User: How does a binder hold a surface that mixes tyrosine rings with charged side chains and exposed backbone? The target is an immunity protein 45 domain-containing protein from Oscillospiraceae.

Target: MKLTDCPKPHLYRGTVLRFIGTYPFDKEYVDFMICEYHSAKEDRCPLALYCVSGYHAGYLEYVFPKEAQAEDAVAISTEWLKESWQTKVYDGCTANKVTVIG

Starting 88-residue minibinder: SIPEETPILAQLVFDALEEAGIPHNEEQKAHITKQLYKAAINFGVPFKDALEAIAEFKEAIKNMKDADEAVAKLDEILQKTILEVMDN

Backbone model:
Amino acid sequence: MKLTDCPKPHLYRGTVLRFIGTYPFDKEYVDFMICEYHSAKEDRCPLALYCVSGYHAGYLEYVFPKEAQAEDAVAISTEWLKESWQTKVYDGCTANKVTVIG
Amino acid sequence: SIPEETPILAQLVFDALEEAGIPHNEEQKAHITKQLYKAAINFGVPFKDALEAIAEFKEAIKNMKDADEAVAKLDEILQKTILEVMDN
Repeated sequence: MKLTDCPKPHLYRGTVLRFIGTYPFDKEYVDFMICEYHSAKEDRCPLALYCVSGYHAGYLEYVFPKEAQAEDAVAISTEWLKESWQTKVYDGCTANKVTVIG
Repeated sequence: SIPEETPILAQLVFDALEEAGIPHNEEQKAHITKQLYKAAINFGVPFKDALEAIAEFKEAIKNMKDADEAVAKLDEILQKTILEVMDN
């Protein structure tokens, strides 16, 4: 299911976002997983994206800002992510090319 | 401001590659620029820490010949720098 078609209002830890990456991923599938991450920065929430496949497996790729967090949940707002994917998370593809897994 | 500093940092990386004799293309340069921007904007890496990462990068690539290998080293060094900044 594509991110732009996802009916879930919240995306929880363990959710995988799969897309085809630009260099250096050489147009291969890239998997970013939503994980818990506690940053010292006040403008962040306790959620991040780790790469769990391929070239950057194990890398911290993004720490979500407070406004990305769903209301009353330790989860990412799906609407925020659709709106912000290309501009804030990964500029190599549009949100409609991201597959939600899990 | 950090967005205006990214071209300066990127040029330092490109200069280091040229000094090491490592040919590099526009796709590799675009990735390098995006990674430095991400480090600054997404993770809040200060300019001084980015300069130190580039100095480490310059030393690390002295014996490399392949731009893909050098880019992988930069990504590794930036990841270390990012994690240090996020843990402080």

Reply: It has to cover the nonpolar patches while giving polar groups partners, and this binder approaches with helices 2 and 4. All structures and binding changes here are computed predictions, not observations. Each variant is built on and compared with the current lead, initially the starting design.

User: Could p.Met86Tyr cost the binder some of its grip?

Reply: Yes, the predicted grip loosens. On helix 4, tyrosine keeps methionine's contacts with target Tyr37, Lys41 and Val63 and adds a hydrogen bond to Ser39, so the contacts don't explain the loss.

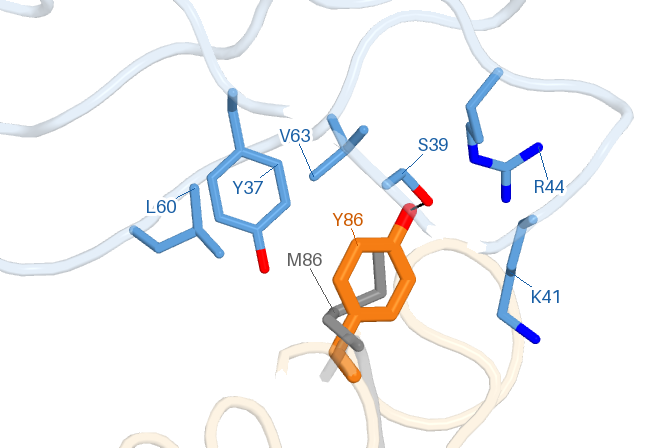
Binder p.Met86Tyr, old side chain gray and new orange, with target Tyr37, Ser39, Lys41 and Val63 in blue. Each close-up shows one of several predicted models, with close polar atoms joined by dashes; only those that persist from model to model count as bonds in the text.

User: Would p.Gln28Met, p.Phe43Trp, p.Asp68Phe and p.Leu83Phe make the binder better?

Reply: Probably not; it looks far worse, with no reliable placement. In the lead, Gln28 and Asp68 meet target Tyr23, Leu83 meets target Leu60, and Phe43 lies along target Leu60 through Val63. Larger rings may crowd these spots.

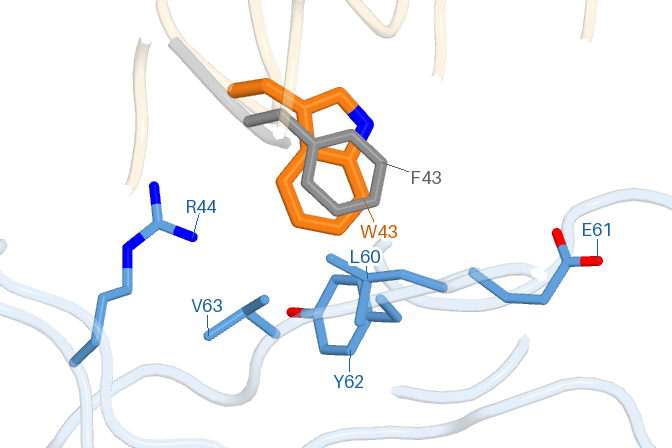
Binder p.Phe43Trp with target Leu60, Glu61, Tyr62 and Val63.

User: Does p.Met86Thr reduce binding?

Reply: No, predicted binding roughly holds, and the lead keeps methionine. Threonine trades packing against target Tyr37, Lys41 and Val63 for a hydrogen bond to Tyr37, which may compensate.

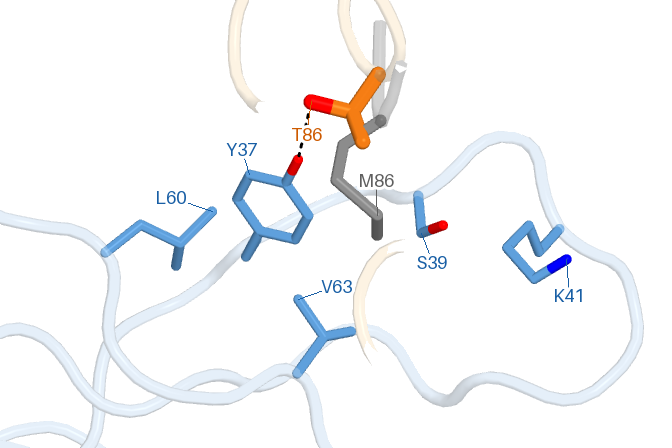
Binder p.Met86Thr with target Tyr37, Lys41 and Val63.

User: Could p.Ile41Tyr, p.Asn42Glu, p.Asp75Tyr and p.Asn88Trp loosen the grip?

Reply: Yes, the modelled grip loosens greatly, and no dependable complex emerges. Replacing Asp75, which hydrogen-bonds to target His56, or putting a charge where Asn42 meets target Tyr62 could be responsible, but the effects can't be separated.

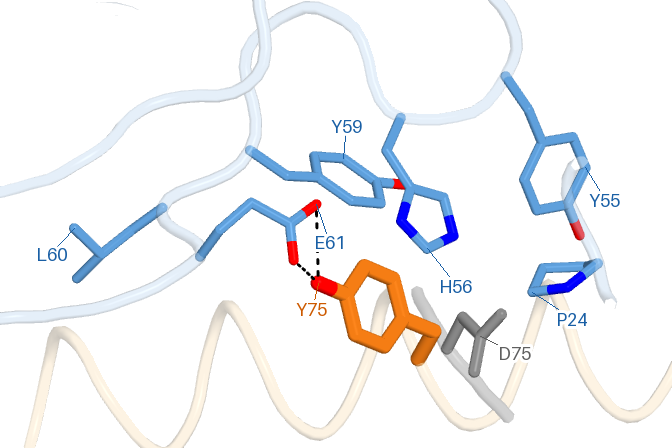
Binder p.Asp75Tyr with target Tyr55, His56 and Tyr59.

User: Would p.Gln79Val improve the binder?

Reply: Probably not; it looks far worse, and its position is uncertain. Gln79, on helix 4, rests against target Tyr59 and Leu60 and hydrogen-bonds to the Leu60 backbone. Short, nonpolar valine cannot supply that bond, which probably matters.

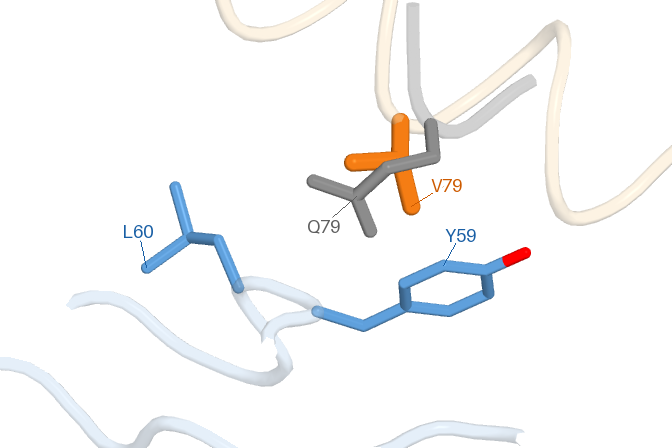
Binder p.Gln79Val with target Tyr59 and Leu60.

User: Do p.Glu27Lys and p.Ile82Leu reduce binding?

Reply: No, they increase predicted binding, and this becomes the current lead. Lys27 on helix 2 lies against target Tyr23 as glutamate does, while Leu82 on helix 4 settles onto target Leu60, which isoleucine only grazes. Nearby, binder Leu83 and Met86 give up some packing. Leucine's branching may fit better, but either change could account for the gain.

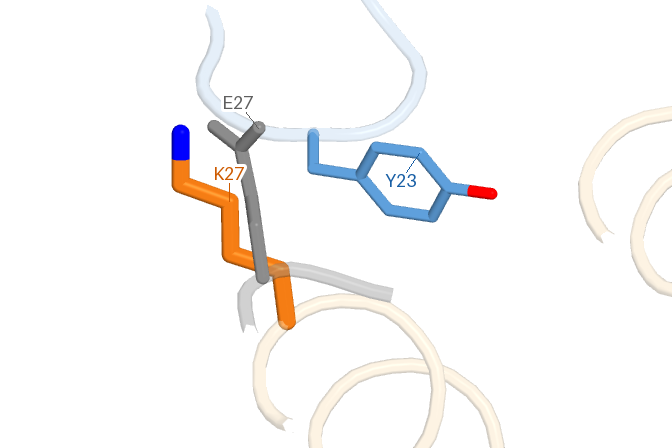
Binder p.Glu27Lys with target Tyr23.

User: Could p.Gln79His cost some grip?

Reply: Yes, the predicted grip loosens sharply. Histidine keeps the contact with target Tyr59 and the bond to the Leu60 backbone, and even adds packing on Leu60. The contacts don't explain this, though with valine also faring badly, glutamine's particular shape may matter.

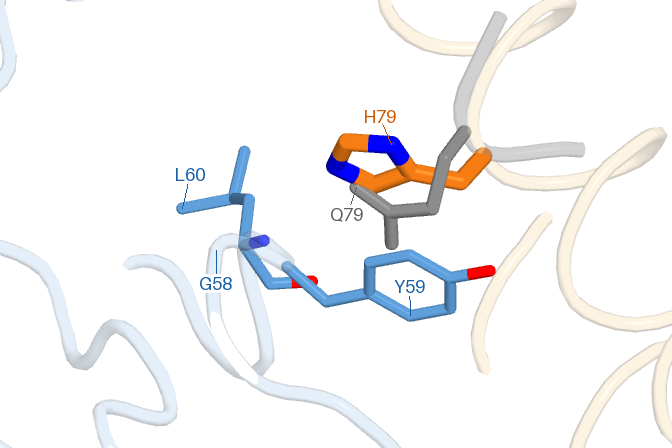
Binder p.Gln79His with target Gly58, Tyr59 and Leu60.

User: Would p.Lys34Leu, p.Ile41Asn, p.Leu82Lys and p.Met86Gln make it better?

Reply: Probably not; it looks much worse. Salt bridges from binder Lys34 to target Asp91 and binder Lys38 to target Glu61 disappear, and positions 41 and 82 let go of target Arg44 and Leu60. Gln86 gains hydrogen bonds to target Ser39 and Ala40, apparently too little in return.

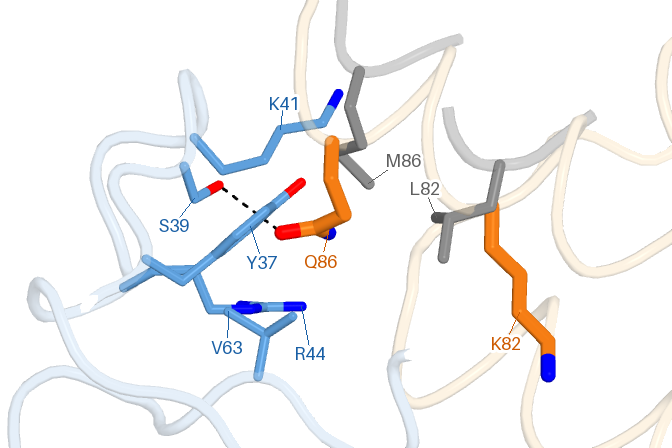
Binder p.Met86Gln and p.Leu82Lys with target Tyr37, Ser39 and Val63, the old binder overlaid on the new pose.

User: Do p.Lys34Ser, p.Ile41Val, p.Phe43Trp and p.Leu82Ile weaken binding?

Reply: Yes, predicted binding falls steeply, with no trustworthy bound arrangement. Serine cannot keep the salt bridge to target Asp91, and tryptophan and isoleucine may disturb the fit around target Leu60.

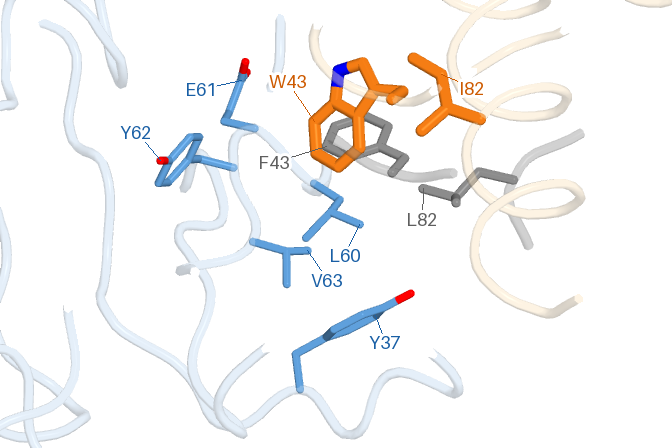
Binder p.Phe43Trp and p.Leu82Ile with target Leu60, Tyr62 and Val63.

User: Could p.Asn42Tyr and p.Glu76Met weaken the hold?

Reply: Yes, the computed hold is far weaker and the placement unclear. Glu76 only brushes target Tyr59, whereas Asn42 nestles against target Tyr62 and Val63 and hydrogen-bonds to the Val63 backbone. A bulky ring there is the likelier culprit, though it isn't tested alone.

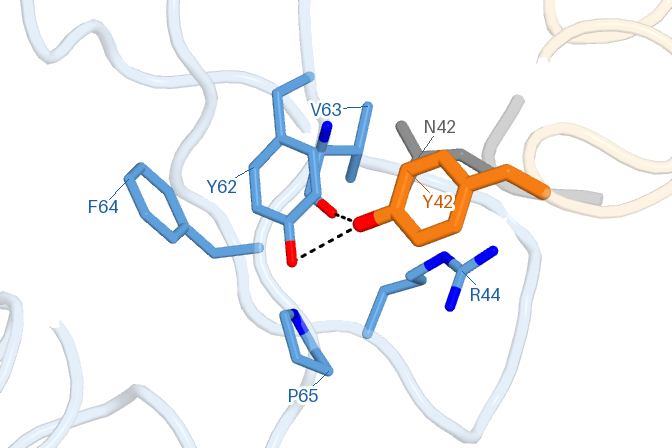
Binder p.Asn42Tyr with target Arg44, Tyr62 and Val63.

User: Would p.His31Tyr make the binder better?

Reply: Probably, yes; the prediction improves, making this the current lead. Like histidine, this helix 2 tyrosine sits against target Tyr23 and Pro24. The partners are unchanged, but its larger ring may cover them better, since aromatic faces pair well with both tyrosine and proline.

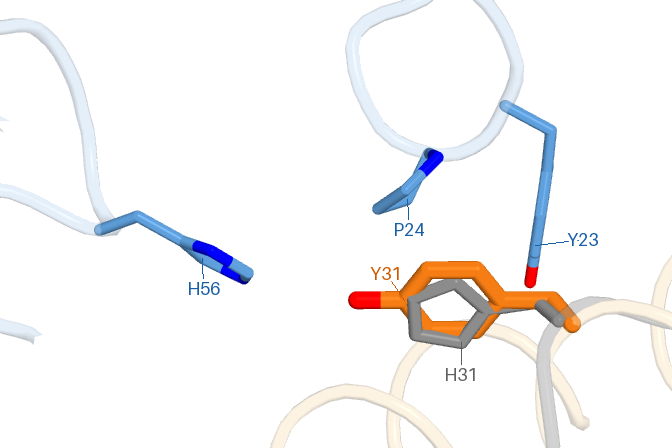
Binder p.His31Tyr with target Tyr23, Pro24 and His56.

User: Does p.Glu18Lys reduce binding?

Reply: No, predicted binding stays about level, and the change isn't kept. Neither residue at this helix 1 position steadily touches the target, which may be why reversing the charge matters little.

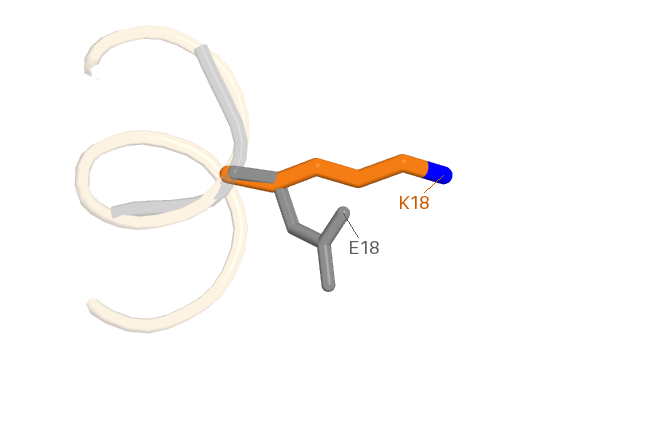
Binder p.Glu18Lys, with no target residue close enough to draw.

User: Could p.Ile41Tyr and p.Asp68Pro cost some grip?

Reply: Yes, the expected grip is much looser. Position 41 loses its backbone hydrogen bond to target Arg44. Asp68 both hydrogen-bonds to and leans on target Tyr23, while proline, lacking a polar side chain, hardly reaches it. A new bond from binder Tyr31 to target His56 apparently doesn't compensate.

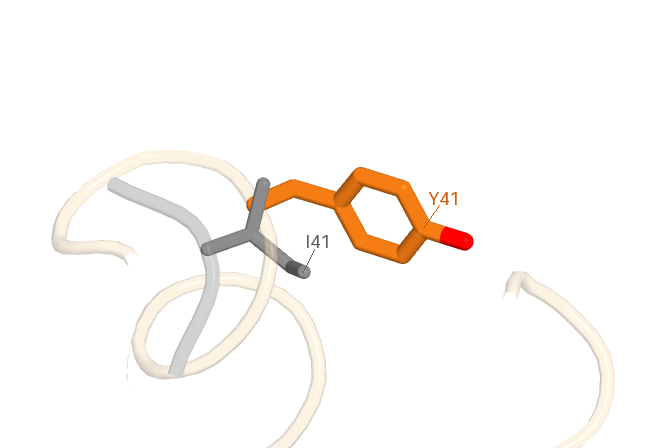
Binder p.Ile41Tyr, with no target residue close enough to draw.

User: Would p.Asn42Gln, p.Ala72Ile, p.Glu76Ile and p.Leu82Met be an improvement?

Reply: Probably not; it looks far worse, and the binder shifts. The longer Gln42 bonds to the backbone of target Lys88 instead of Val63, Met82 leaves target Leu60, and binder Gln79 loses its bond there. Ile72 gains packing against target Tyr55, but the disrupted backbone bonds may outweigh it.

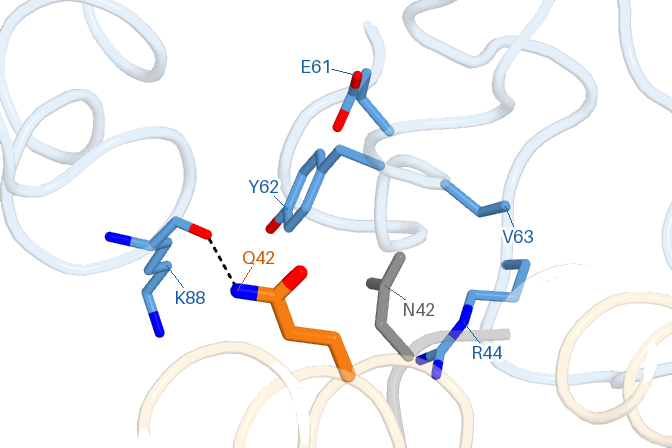
Binder p.Asn42Gln with target Tyr62, Val63 and Lys88.

User: Do p.Lys38Thr, p.Phe43Val, p.Ala72Ile and p.Gln79Val reduce binding?

Reply: Yes, modelled binding drops heavily, leaving no credible docking. The variant removes the lysine paired with target Glu61, the ring covering target Leu60 and Val63, and the amide bonded to the Leu60 backbone. Valine at 79 is already damaging alone.

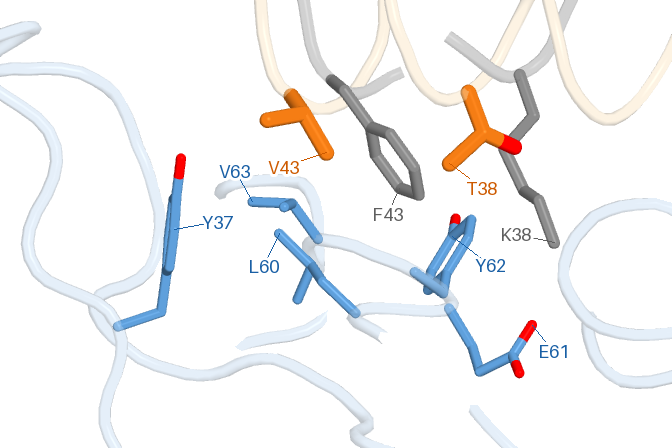
Binder p.Phe43Val and p.Lys38Thr with target Leu60, Glu61 and Val63.

User: Could p.Lys34Glu, p.Asn42Met, p.Phe43Met and p.Asp75Leu loosen the grip?

Reply: Yes, severely in the prediction, which settles on no reliable complex. Glu34 may repel target Asp91, Met43 lacks the ring, and the Met42 and Leu75 side chains are poor substitutes for hydrogen-bond partners of target Val63 and His56.

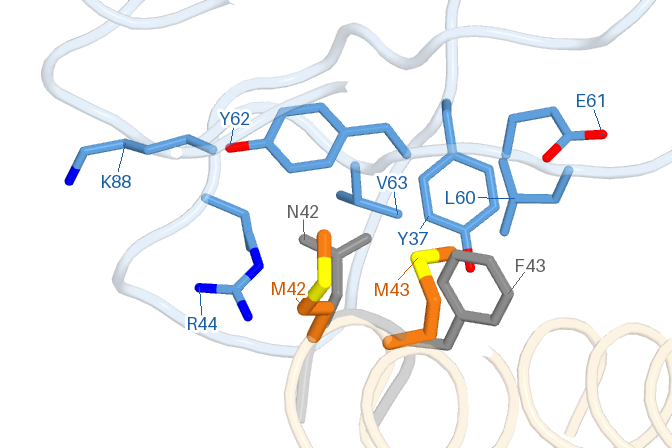
Binder p.Phe43Met and p.Asn42Met, overlaid on the earlier pose, with target Leu60, Tyr62 and Val63.

User: Would p.Tyr31Leu, p.Asn42Ser, p.Val71Phe and p.Glu76Trp help?

Reply: Probably not; it looks far worse and cannot be placed with confidence. Leu31 and Phe71 alter side chains that meet target Tyr23, Ser42 may fall short of the target's Val63 backbone, and Trp76 adds bulk near target Tyr59. Any could contribute.

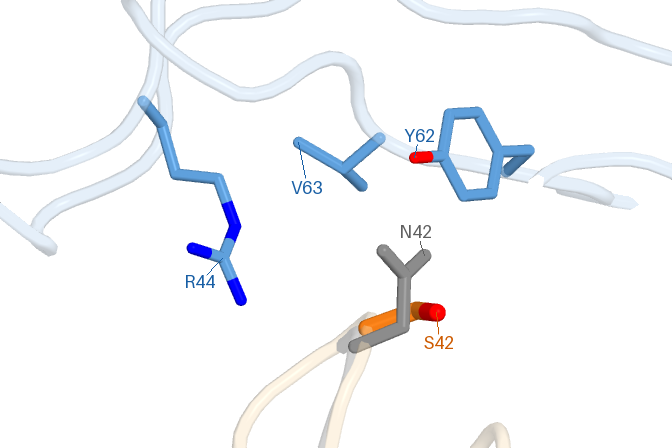
Binder p.Asn42Ser, overlaid on the earlier pose, with target Arg44, Tyr62 and Val63.

User: Do p.Pro3Glu, p.Ile41Ser, p.Glu84Arg and p.Asp87Asn reduce binding?

Reply: No, they increase predicted binding, and all enter the current lead. Their own contacts don't explain it: positions 3 and 84 stay off the target, Asn87 just grazes target Tyr37, and Ser41 loses the backbone bond to target Arg44. The gain may be indirect, as binder Ala72 and Leu83 now rest on target Tyr55 and Leu60, and binder Met86 bonds backbone to backbone with target Ala40.

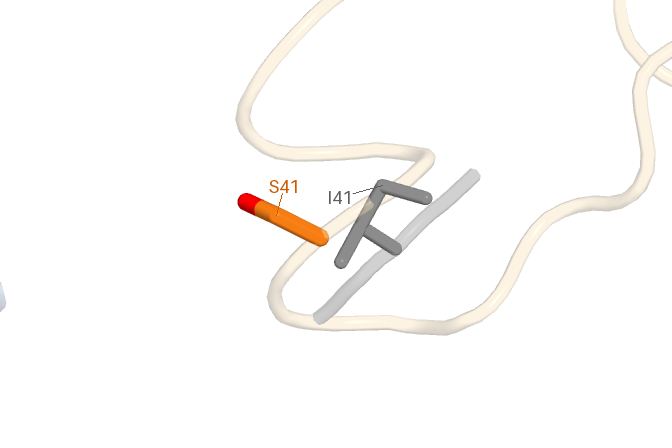
Binder p.Ile41Ser, with no target residue close enough to draw.

User: Could p.Tyr31Lys cost the binder some grip?

Reply: Yes, the predicted grip loosens greatly. Lysine still touches target Tyr23 and Pro24, but a flexible, charged chain probably covers them less well than a ring. Elsewhere, binder Asp75, Phe43 and Leu83 lose contact with target His56, Tyr62 and Leu60, respectively.

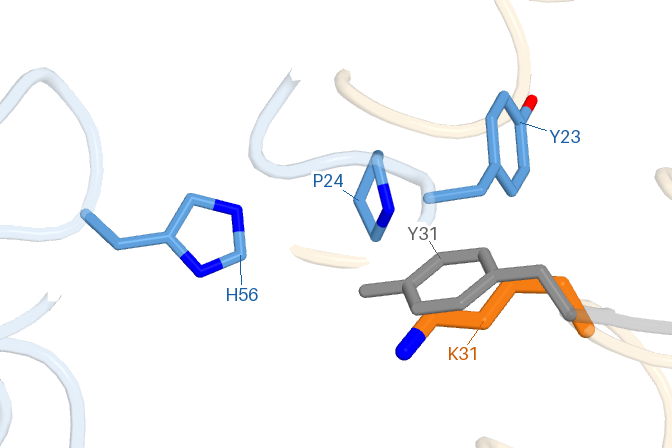
Binder p.Tyr31Lys with target Tyr23, Pro24 and His56.

User: Which design is best overall?

Reply: The one carrying p.Pro3Glu, p.Glu27Lys, p.His31Tyr, p.Ile41Ser, p.Ile82Leu, p.Glu84Arg and p.Asp87Asn. It is predicted to be far better than the start, with a confidently modelled interface.

Its sequence: SIEEETPILAQLVFDALEEAGIPHNEKQKAYITKQLYKAASNFGVPFKDALEAIAEFKEAIKNMKDADEAVAKLDEILQKTLLRVMNN

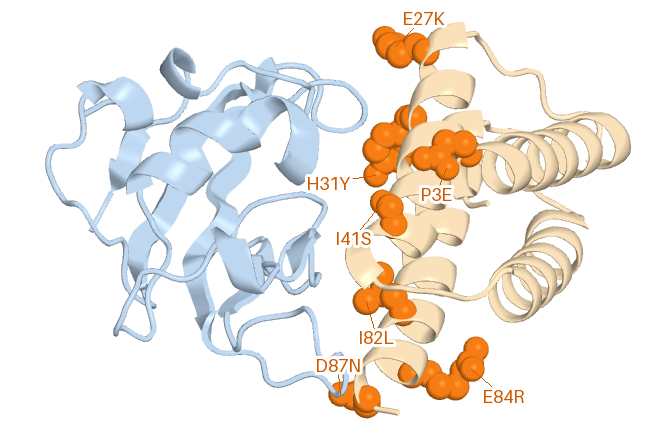
The final complex, target pale blue and binder pale orange, with side chains that differ from the start as orange spheres.

User: What does this target want from a binder?

Reply: On the evidence of single changes, the predictions favor tyrosine at binder position 31, against target Tyr23 and Pro24, and glutamine at 79, reaching the target's Leu60 backbone. Position 86 accepts methionine or threonine better than tyrosine.

Less certainly, because the changes come in groups, they favor nonpolar Phe43 and Leu82 around target Leu60, and the short amide of Asn42 at the target's Val63 backbone. They also favor binder Lys34 and Lys38 opposite target Asp91 and Glu61, and binder Asp68 and Asp75 hydrogen-bonding to target Tyr23 and His56.

They disfavor lysine at 31, valine or histidine at 79, and replacing several interface residues at once, particularly where that adds bulk or removes a salt bridge or a bond to the target's backbone.